We started from a minibinder of 64 residues, set against a bacterial toxin 35 domain-containing protein from an unclassified Clostridium. The target sequence may represent just one domain of that protein.

The target: MMGRLGNLALVEVFVASQINGRLNKIDNMYVNGQDASECLEQLNGFSDNKVNHIINGSKSSEHNWEYLVSDKNWEDIKSIIVNVMKTGKEGSYKSAYKKTAVLNGYEVTVTYMKSYDGRISISNAWVN

The starting design: MERIEDVISFLDKNARERILKELKKRGIDPDSPEVIKLGKKVFDVYDDDDEFFVDGFLFMLKDI

Modelled complex:
Amino acid sequence: MMGRLGNLALVEVFVASQINGRLNKIDNMYVNGQDASECLEQLNGFSDNKVNHIINGSKSSEHNWEYLVSDKNWEDIKSIIVNVMKTGKEGSYKSAYKKTAVLNGYEVTVTYMKSYDGRISISNAWVN
Amino acid sequence: MERIEDVISFLDKNARERILKELKKRGIDPDSPEVIKLGKKVFDVYDDDDEFFVDGFLFMLKDI
Repeated sequence: MMGRLGNLALVEVFVASQINGRLNKIDNMYVNGQDASECLEQLNGFSDNKVNHIINGSKSSEHNWEYLVSDKNWEDIKSIIVNVMKTGKEGSYKSAYKKTAVLNGYEVTVTYMKSYDGRISISNAWVN
Repeated sequence: MERIEDVISFLDKNARERILKELKKRGIDPDSPEVIKLGKKVFDVYDDDDEFFVDGFLFMLKDI
């Protein structure tokens, strides 16, 4: 890590997560904050339909998770989403918000709603 | 006059009923300007998956 969060650090976390599948330990190693813990709790509560939509996209939108997670396992994808929410750049996404980060040369986008008091609700995520 | 039922008409029946039931449970006028505006905002973001729409809508209802 060359004085800022780098793509290589995220890739190393991603690889370790695929081997071990221990999401909570990886979150503690890489993302350390209350927002990250709340994001993980939301993702853990997602239905199979929402998980499938994130992993595989829709007819109109490819999500390309295989670029970063070769077997597209949800545990590793969750870890990436949490890290992007912690370290990513916030911007507008239509009438809502997004955070983006570049990981191993690919841009990851996570979208979310934000309440008036600043609470967030994670929505969707994809790779370009 | 816009109605919430028009804004959410693209949803499956079960999803529409869930939204209407929750508005009634919370005592919120479903056709108030605030609810209509919220529905349009959520539709702008989640027009291609009923579950994402419903969850986003219900999350944002706390702001009303």

Every structure and outcome here came from computation, and none from experiment.

The binder met the target with its third and fourth helices and the loop between them. On helix 3, K41, D44 and V45 gathered around the target's S95. In the loop, Y46 lay against target M113 and S123, and D49 hydrogen-bonded to target H53. Along helix 4, E51, F52 and D55 surrounded the target's K50, while F59, M60 and D63 covered a patch of target strands and loop between M113 and S121. This was our first working design.

## Round 1: D55S

Provided D55S was present, the binder's predicted hold on the target loosened greatly. The aspartate on helix 4 had formed a salt bridge with target K50. Serine is shorter and uncharged, and with it the binder could not be placed with confidence. The lost charge pairing was the likely cause, and we kept D55.

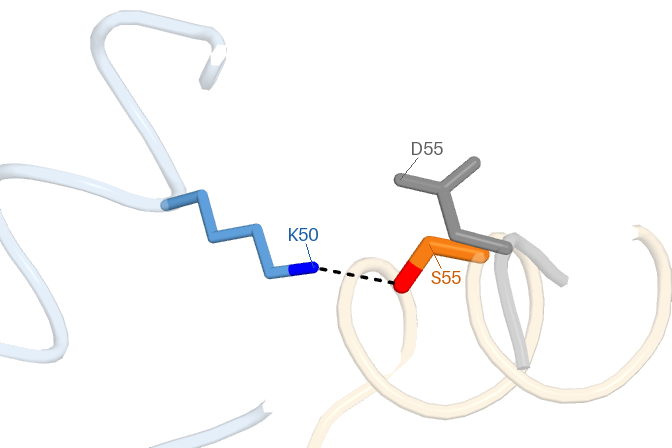
D55S beside target K50, with the old side chain in gray, the new one in orange and target residues in blue. These views use one predicted model apiece and draw its polar contacts as dashes; a bond that most other predictions lack is treated as absent in the text.

## Round 2: F59Y

The F59Y variant showed much poorer predicted binding. On helix 4, phenylalanine had nestled among target M113, K114, S115, R119, I120 and S121. Tyrosine gained a hydrogen bond to the I120 backbone but rested only against I120 and S121, and binder Y46 lost touch with target M113. Accommodating the hydroxyl apparently cost more than the bond repaid.

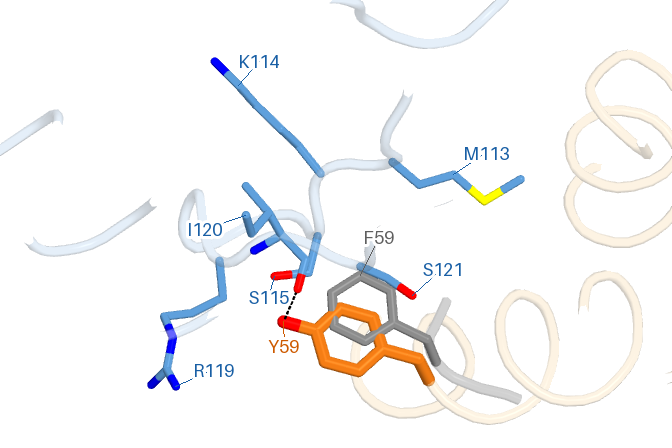
F59Y among target M113, K114, S115, R119, I120 and S121.

## Round 3: K62W

K62W made no real change in predicted binding. This helix 4 lysine had sat near target R119, one positive charge beside another. Tryptophan removed that pairing but only grazed the arginine. Perhaps the repulsion had been mild and the ring found little to grip. The working design kept its lysine.

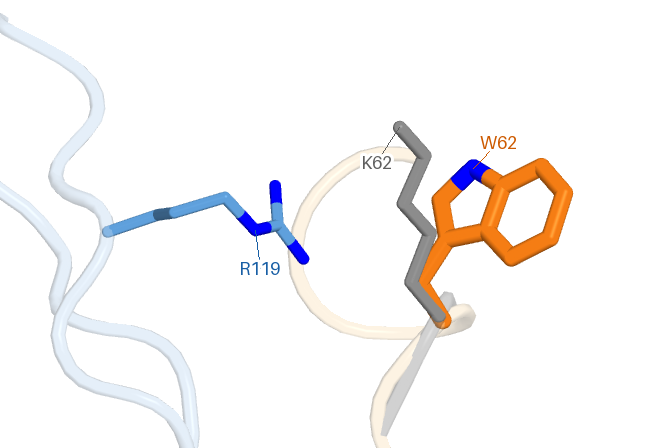
K62W next to target R119.

## Round 4: D63N

For D63N, the computed effect was strongly unfavorable for binding. Near the end of helix 4, the aspartate had leaned on target S115 and Y116 and hydrogen-bonded to the Y116 backbone. The variant gave no reliable pose. Since asparagine is nearly the same size, the charged carboxylate, a better hydrogen-bond acceptor, probably mattered. D63 stayed.

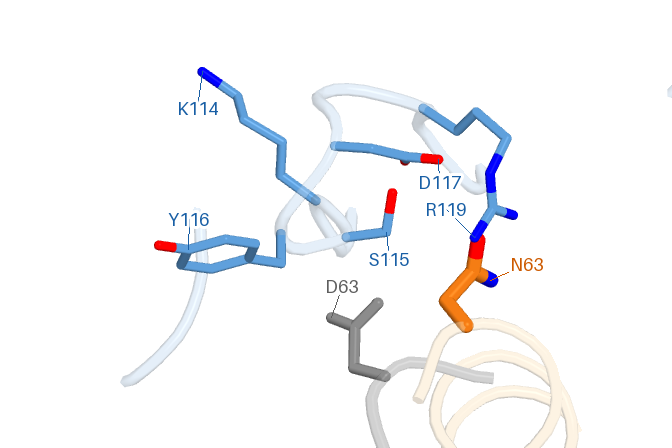
D63N near target S115, Y116 and their neighbors, with the variant laid onto the earlier design's pose.

## Round 5: M60L

The thing to know about M60L is that it strengthened the predicted interaction. Methionine had reached from helix 4 to target M113, K114 and S115, whereas leucine touched only M113. Elsewhere, binder V45 picked up target K94, binder D47 met and hydrogen-bonded to target N124, and binder Y46 let go of target M113 and S123.

So the edited residue touched less, yet the design improved. The more compact, less flexible leucine may have let the neighboring parts settle differently. M60L entered the working design.

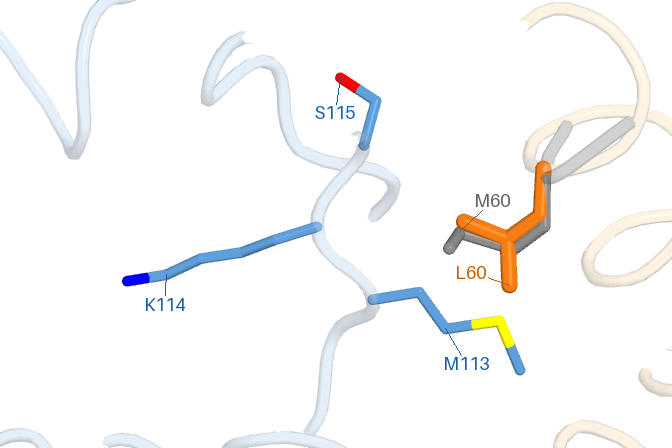
M60L with target M113, K114 and S115.

## Round 6: F59I

With F59I, predicted binding came out far weaker than for the working design. The phenylalanine ring had spanned the target's strands around M113 and I120, and with isoleucine no dependable pose emerged. Both side chains are hydrophobic, which suggested that this site needed the ring's reach and flat shape as well. We kept F59.

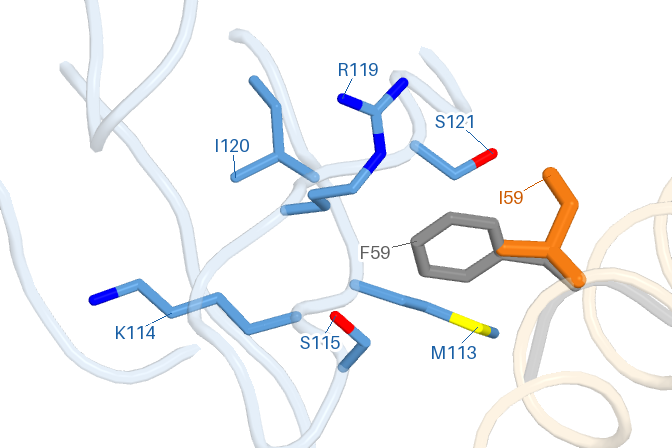
F59I laid onto the earlier design's pose, among target M113 to S115 and R119 to S121.

## Round 7: D44Q

Once D44Q was present, the modelled hold on the target loosened sharply. The helix 3 aspartate had touched target K94 and S95, hydrogen-bonding to both the backbone and side chain of S95. Glutamine stayed against S95 but lost the backbone bond. Binder K41 and V45 also lost packing in this area, and new contacts from K41 and Y46 did not compensate. The longer, neutral side chain seemed a poor fit for this target loop, so D44 remained.

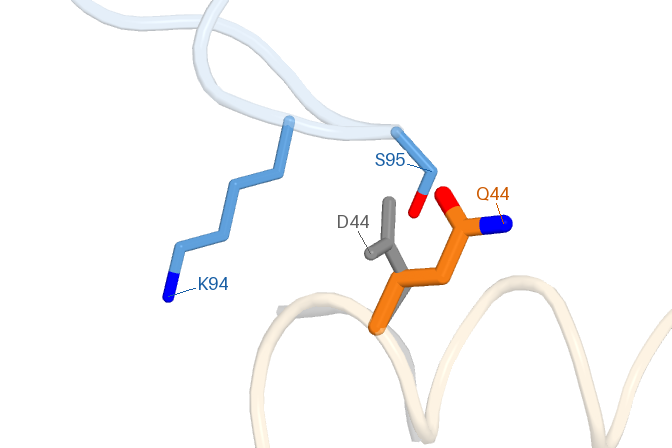
D44Q beside target K94 and S95.

## Round 8: D49F

The D49F variant showed far poorer computed binding. In the working design, this loop aspartate hydrogen-bonded to target N49 and H53 and rested against the histidine. A phenylalanine side chain cannot supply those bonds, and the binder's placement became uncertain. A bulky hydrophobic ring presumably did not suit so polar a spot, and the edit was dropped.

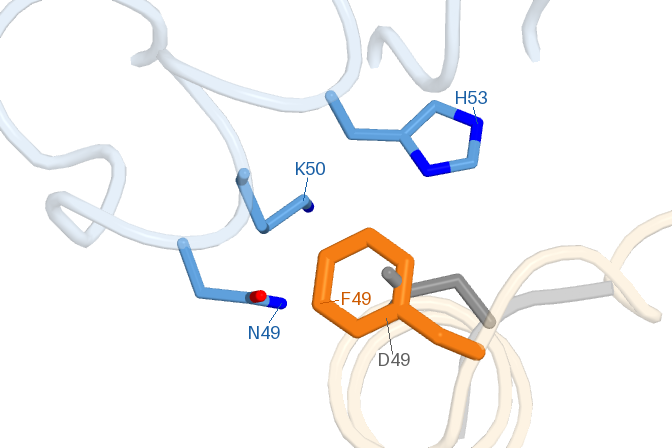
D49F laid onto the earlier design's pose, near target N49, K50 and H53.

## Round 9: D63S

D63S gave a much worse predicted binder. Serine only brushed target S115 and Y116, and the hydrogen bond to the Y116 backbone disappeared. The pose shifted too, with binder D47 losing its packing against target N124. Both neutral replacements at position 63 had now fared badly, supporting the idea that the carboxylate anchored this end of the helix.

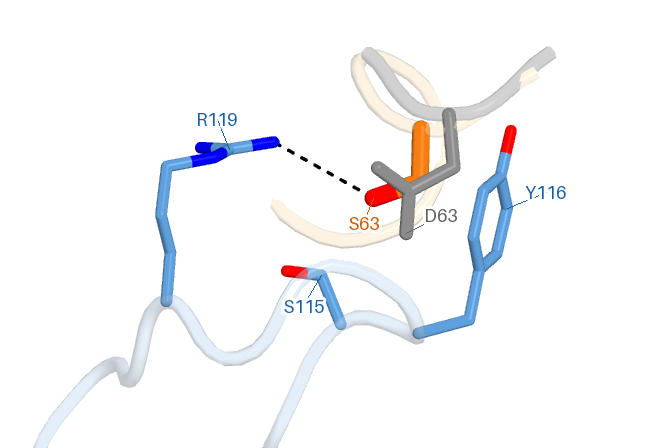
D63S with target S115, Y116 and R119.

## Round 10: V42Y

For V42Y, the predicted effect on binding was heavily unfavorable. The helix 3 valine had scarcely reached target M113, while tyrosine lay against both M113 and S95. Binder K41 and D47 gained hydrogen bonds, but D47 and F52 lost packing against target N124. The added bulk may have disturbed the fit there, although the contacts did not clearly explain so large a drop. Valine stayed.

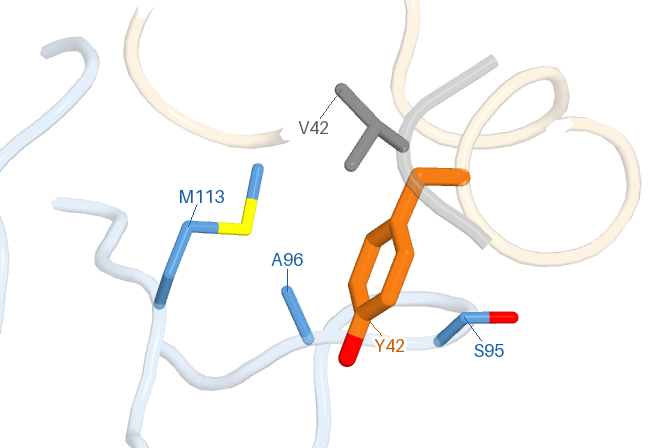
V42Y with target S95, A96 and M113.

## Round 11: K41N

The point about K41N is that it greatly weakened the modelled interaction. Lysine on helix 3 had rested against target S95, and so did asparagine. The side chain lost length and positive charge, but the contacts offered no explanation for the result. We kept K41.

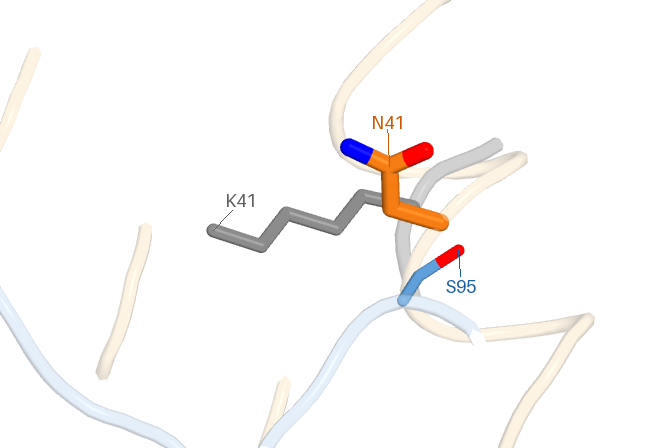
K41N beside target S95.

## Round 12: L60F

With L60F, computed binding came out much weaker than for the working design. Leucine had sat against target M113, and with phenylalanine the binder found no convincing position. Since methionine had been accommodated and leucine preferred, a rigid aromatic ring was plausibly too bulky here. L60 was retained.

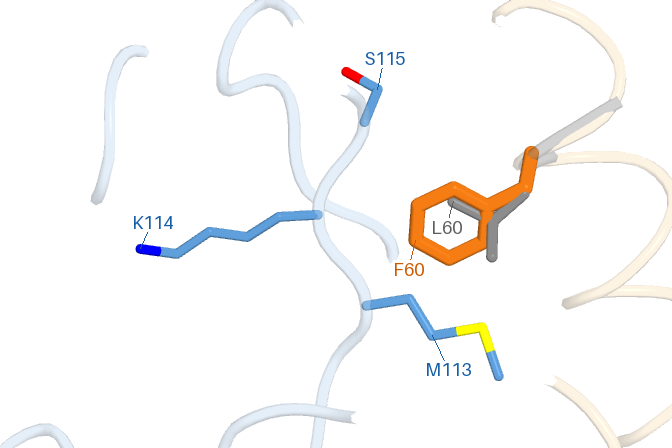
L60F laid onto the earlier design's pose, by target M113, K114 and S115.

## Round 13: E51D

With E51D in place, the binder's expected hold loosened considerably. Like glutamate, aspartate on helix 4 hydrogen-bonded to target S47 and N49 and touched K50. The differences lay elsewhere: binder V45 lost target K94, binder D47 lost target N124, and binder Y46 returned to target M113 and S123. That reversed the rearrangement seen with M60L. Reaching the same partners with a shorter side chain may have tugged the binder out of place, and E51 stayed.

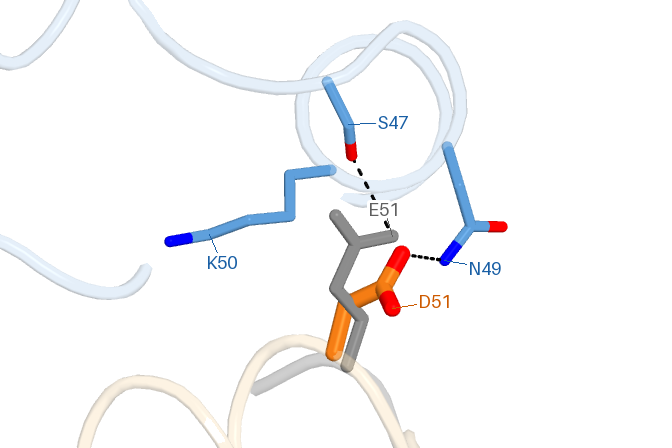
E51D with target S47, N49 and K50.

## Round 14: F59Y

The F59Y variant, this time alongside L60, again showed far poorer predicted binding. Tyrosine hydrogen-bonded to the backbone of target R119 and touched S115, I120 and S121, but gave up M113 and K114. Binder V45, Y46 and D47 switched contacts as in the previous round. In both settings tyrosine had left target M113 and K114, which suggested that a backbone bond could not replace that packing.

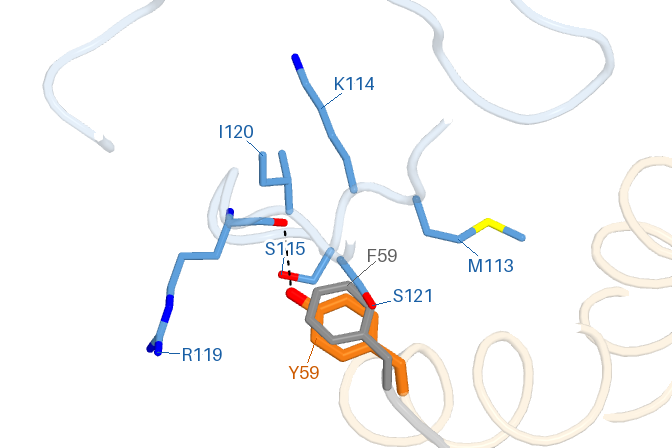
F59Y surrounded by target M113 to S115 and R119 to S121.

## Round 15: G56D

G56D gave a better predicted binder. Glycine on helix 4 had hardly touched target M113. Aspartate settled against it and hydrogen-bonded to target S123, the partner binder Y46 had released earlier. Binder K41 and D47 gained hydrogen bonds to target S95 and H53 respectively, and binder F52 reached target I54, although binder V45 and D47 lost some packing.

The new side chain probably helped by filling a gap and pairing with the serine, and replacing a flexible glycine may also have steadied the helix. G56D joined M60L in the working design.

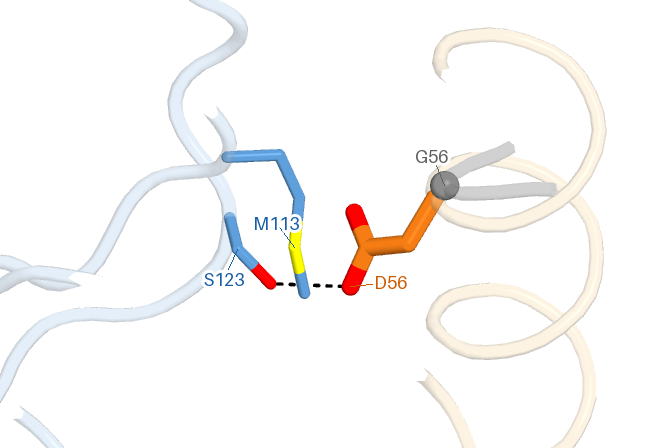
G56D with target M113 and S123.

## Round 16: F59V

For F59V, the modelled effect was very unfavorable for binding. Phenylalanine had covered target M113, K114, S115, I120 and S121, while valine made no lasting contact at all. Farther away, binder D49 and E51 lost hydrogen bonds to target N49 and S47 respectively. Valine was presumably too short to fill the site, and the ring stayed.

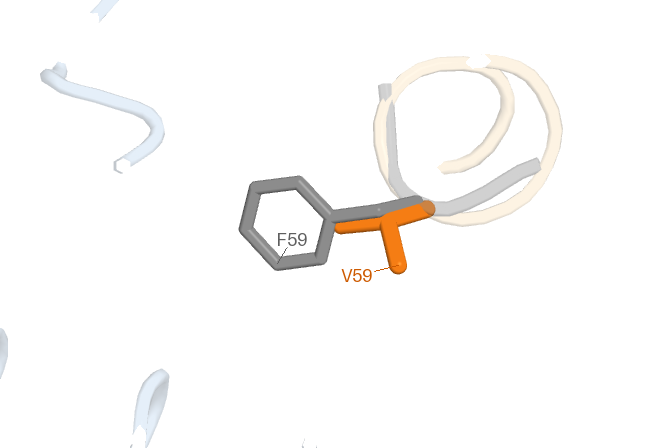
F59V with the old binder laid onto the new pose and no target residue close enough to draw.

## Round 17: D47E

What to know about D47E is that it severely weakened the predicted interaction. The loop aspartate had hydrogen-bonded to target H53 and N124. Glutamate held on to neither, and binder E51 lost its packing against target K50. With the charge unchanged, the extra methylene probably carried the carboxylate out of position. We kept D47.

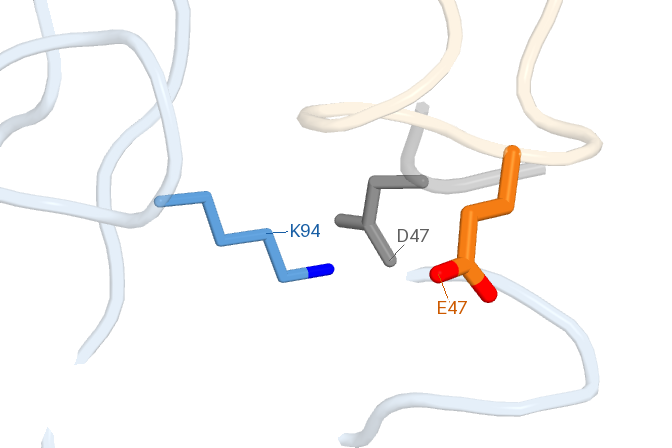
D47E with target K94, the old binder laid onto the new pose.

## What this target wanted

The best design overall carried M60L and G56D. It was predicted to bind far better than the start, and its interface was modelled with confidence.

The final design: MERIEDVISFLDKNARERILKELKKRGIDPDSPEVIKLGKKVFDVYDDDDEFFVDDFLFLLKDI

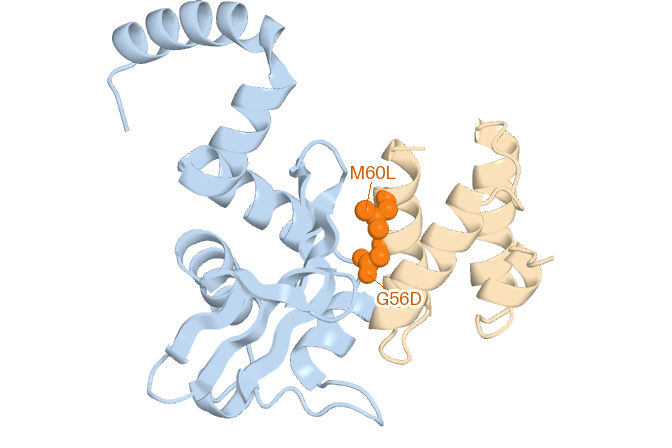
The whole final complex, with the target in pale blue, the binder in pale orange and the side chains that differ from the start as orange spheres.

The predictions favored a closely fitted hydrophobic patch around target M113. On the binder, that meant phenylalanine at 59, where tyrosine, isoleucine and valine all fell far short, and leucine at 60 over methionine or phenylalanine. Binder F52 and V45 also contributed packing, though neither was tested.

Around that patch, the predictions favored acidic binder residues with specific partners: D55 for target K50, D56 for target S123, D63 for the backbone of target Y116, D44 for target S95, and D47 and D49 for target H53. Length mattered along with charge, since position 47 preferred aspartate while 51, facing target S47 and N49, preferred glutamate. Lysine did better than asparagine at 41 for unclear reasons, and position 62 tolerated tryptophan without benefit.

The edits to avoid, by these predictions, were those that neutralized or resized the interface acids, altered the ring at 59, or put aromatic bulk at 42, 49 or 60.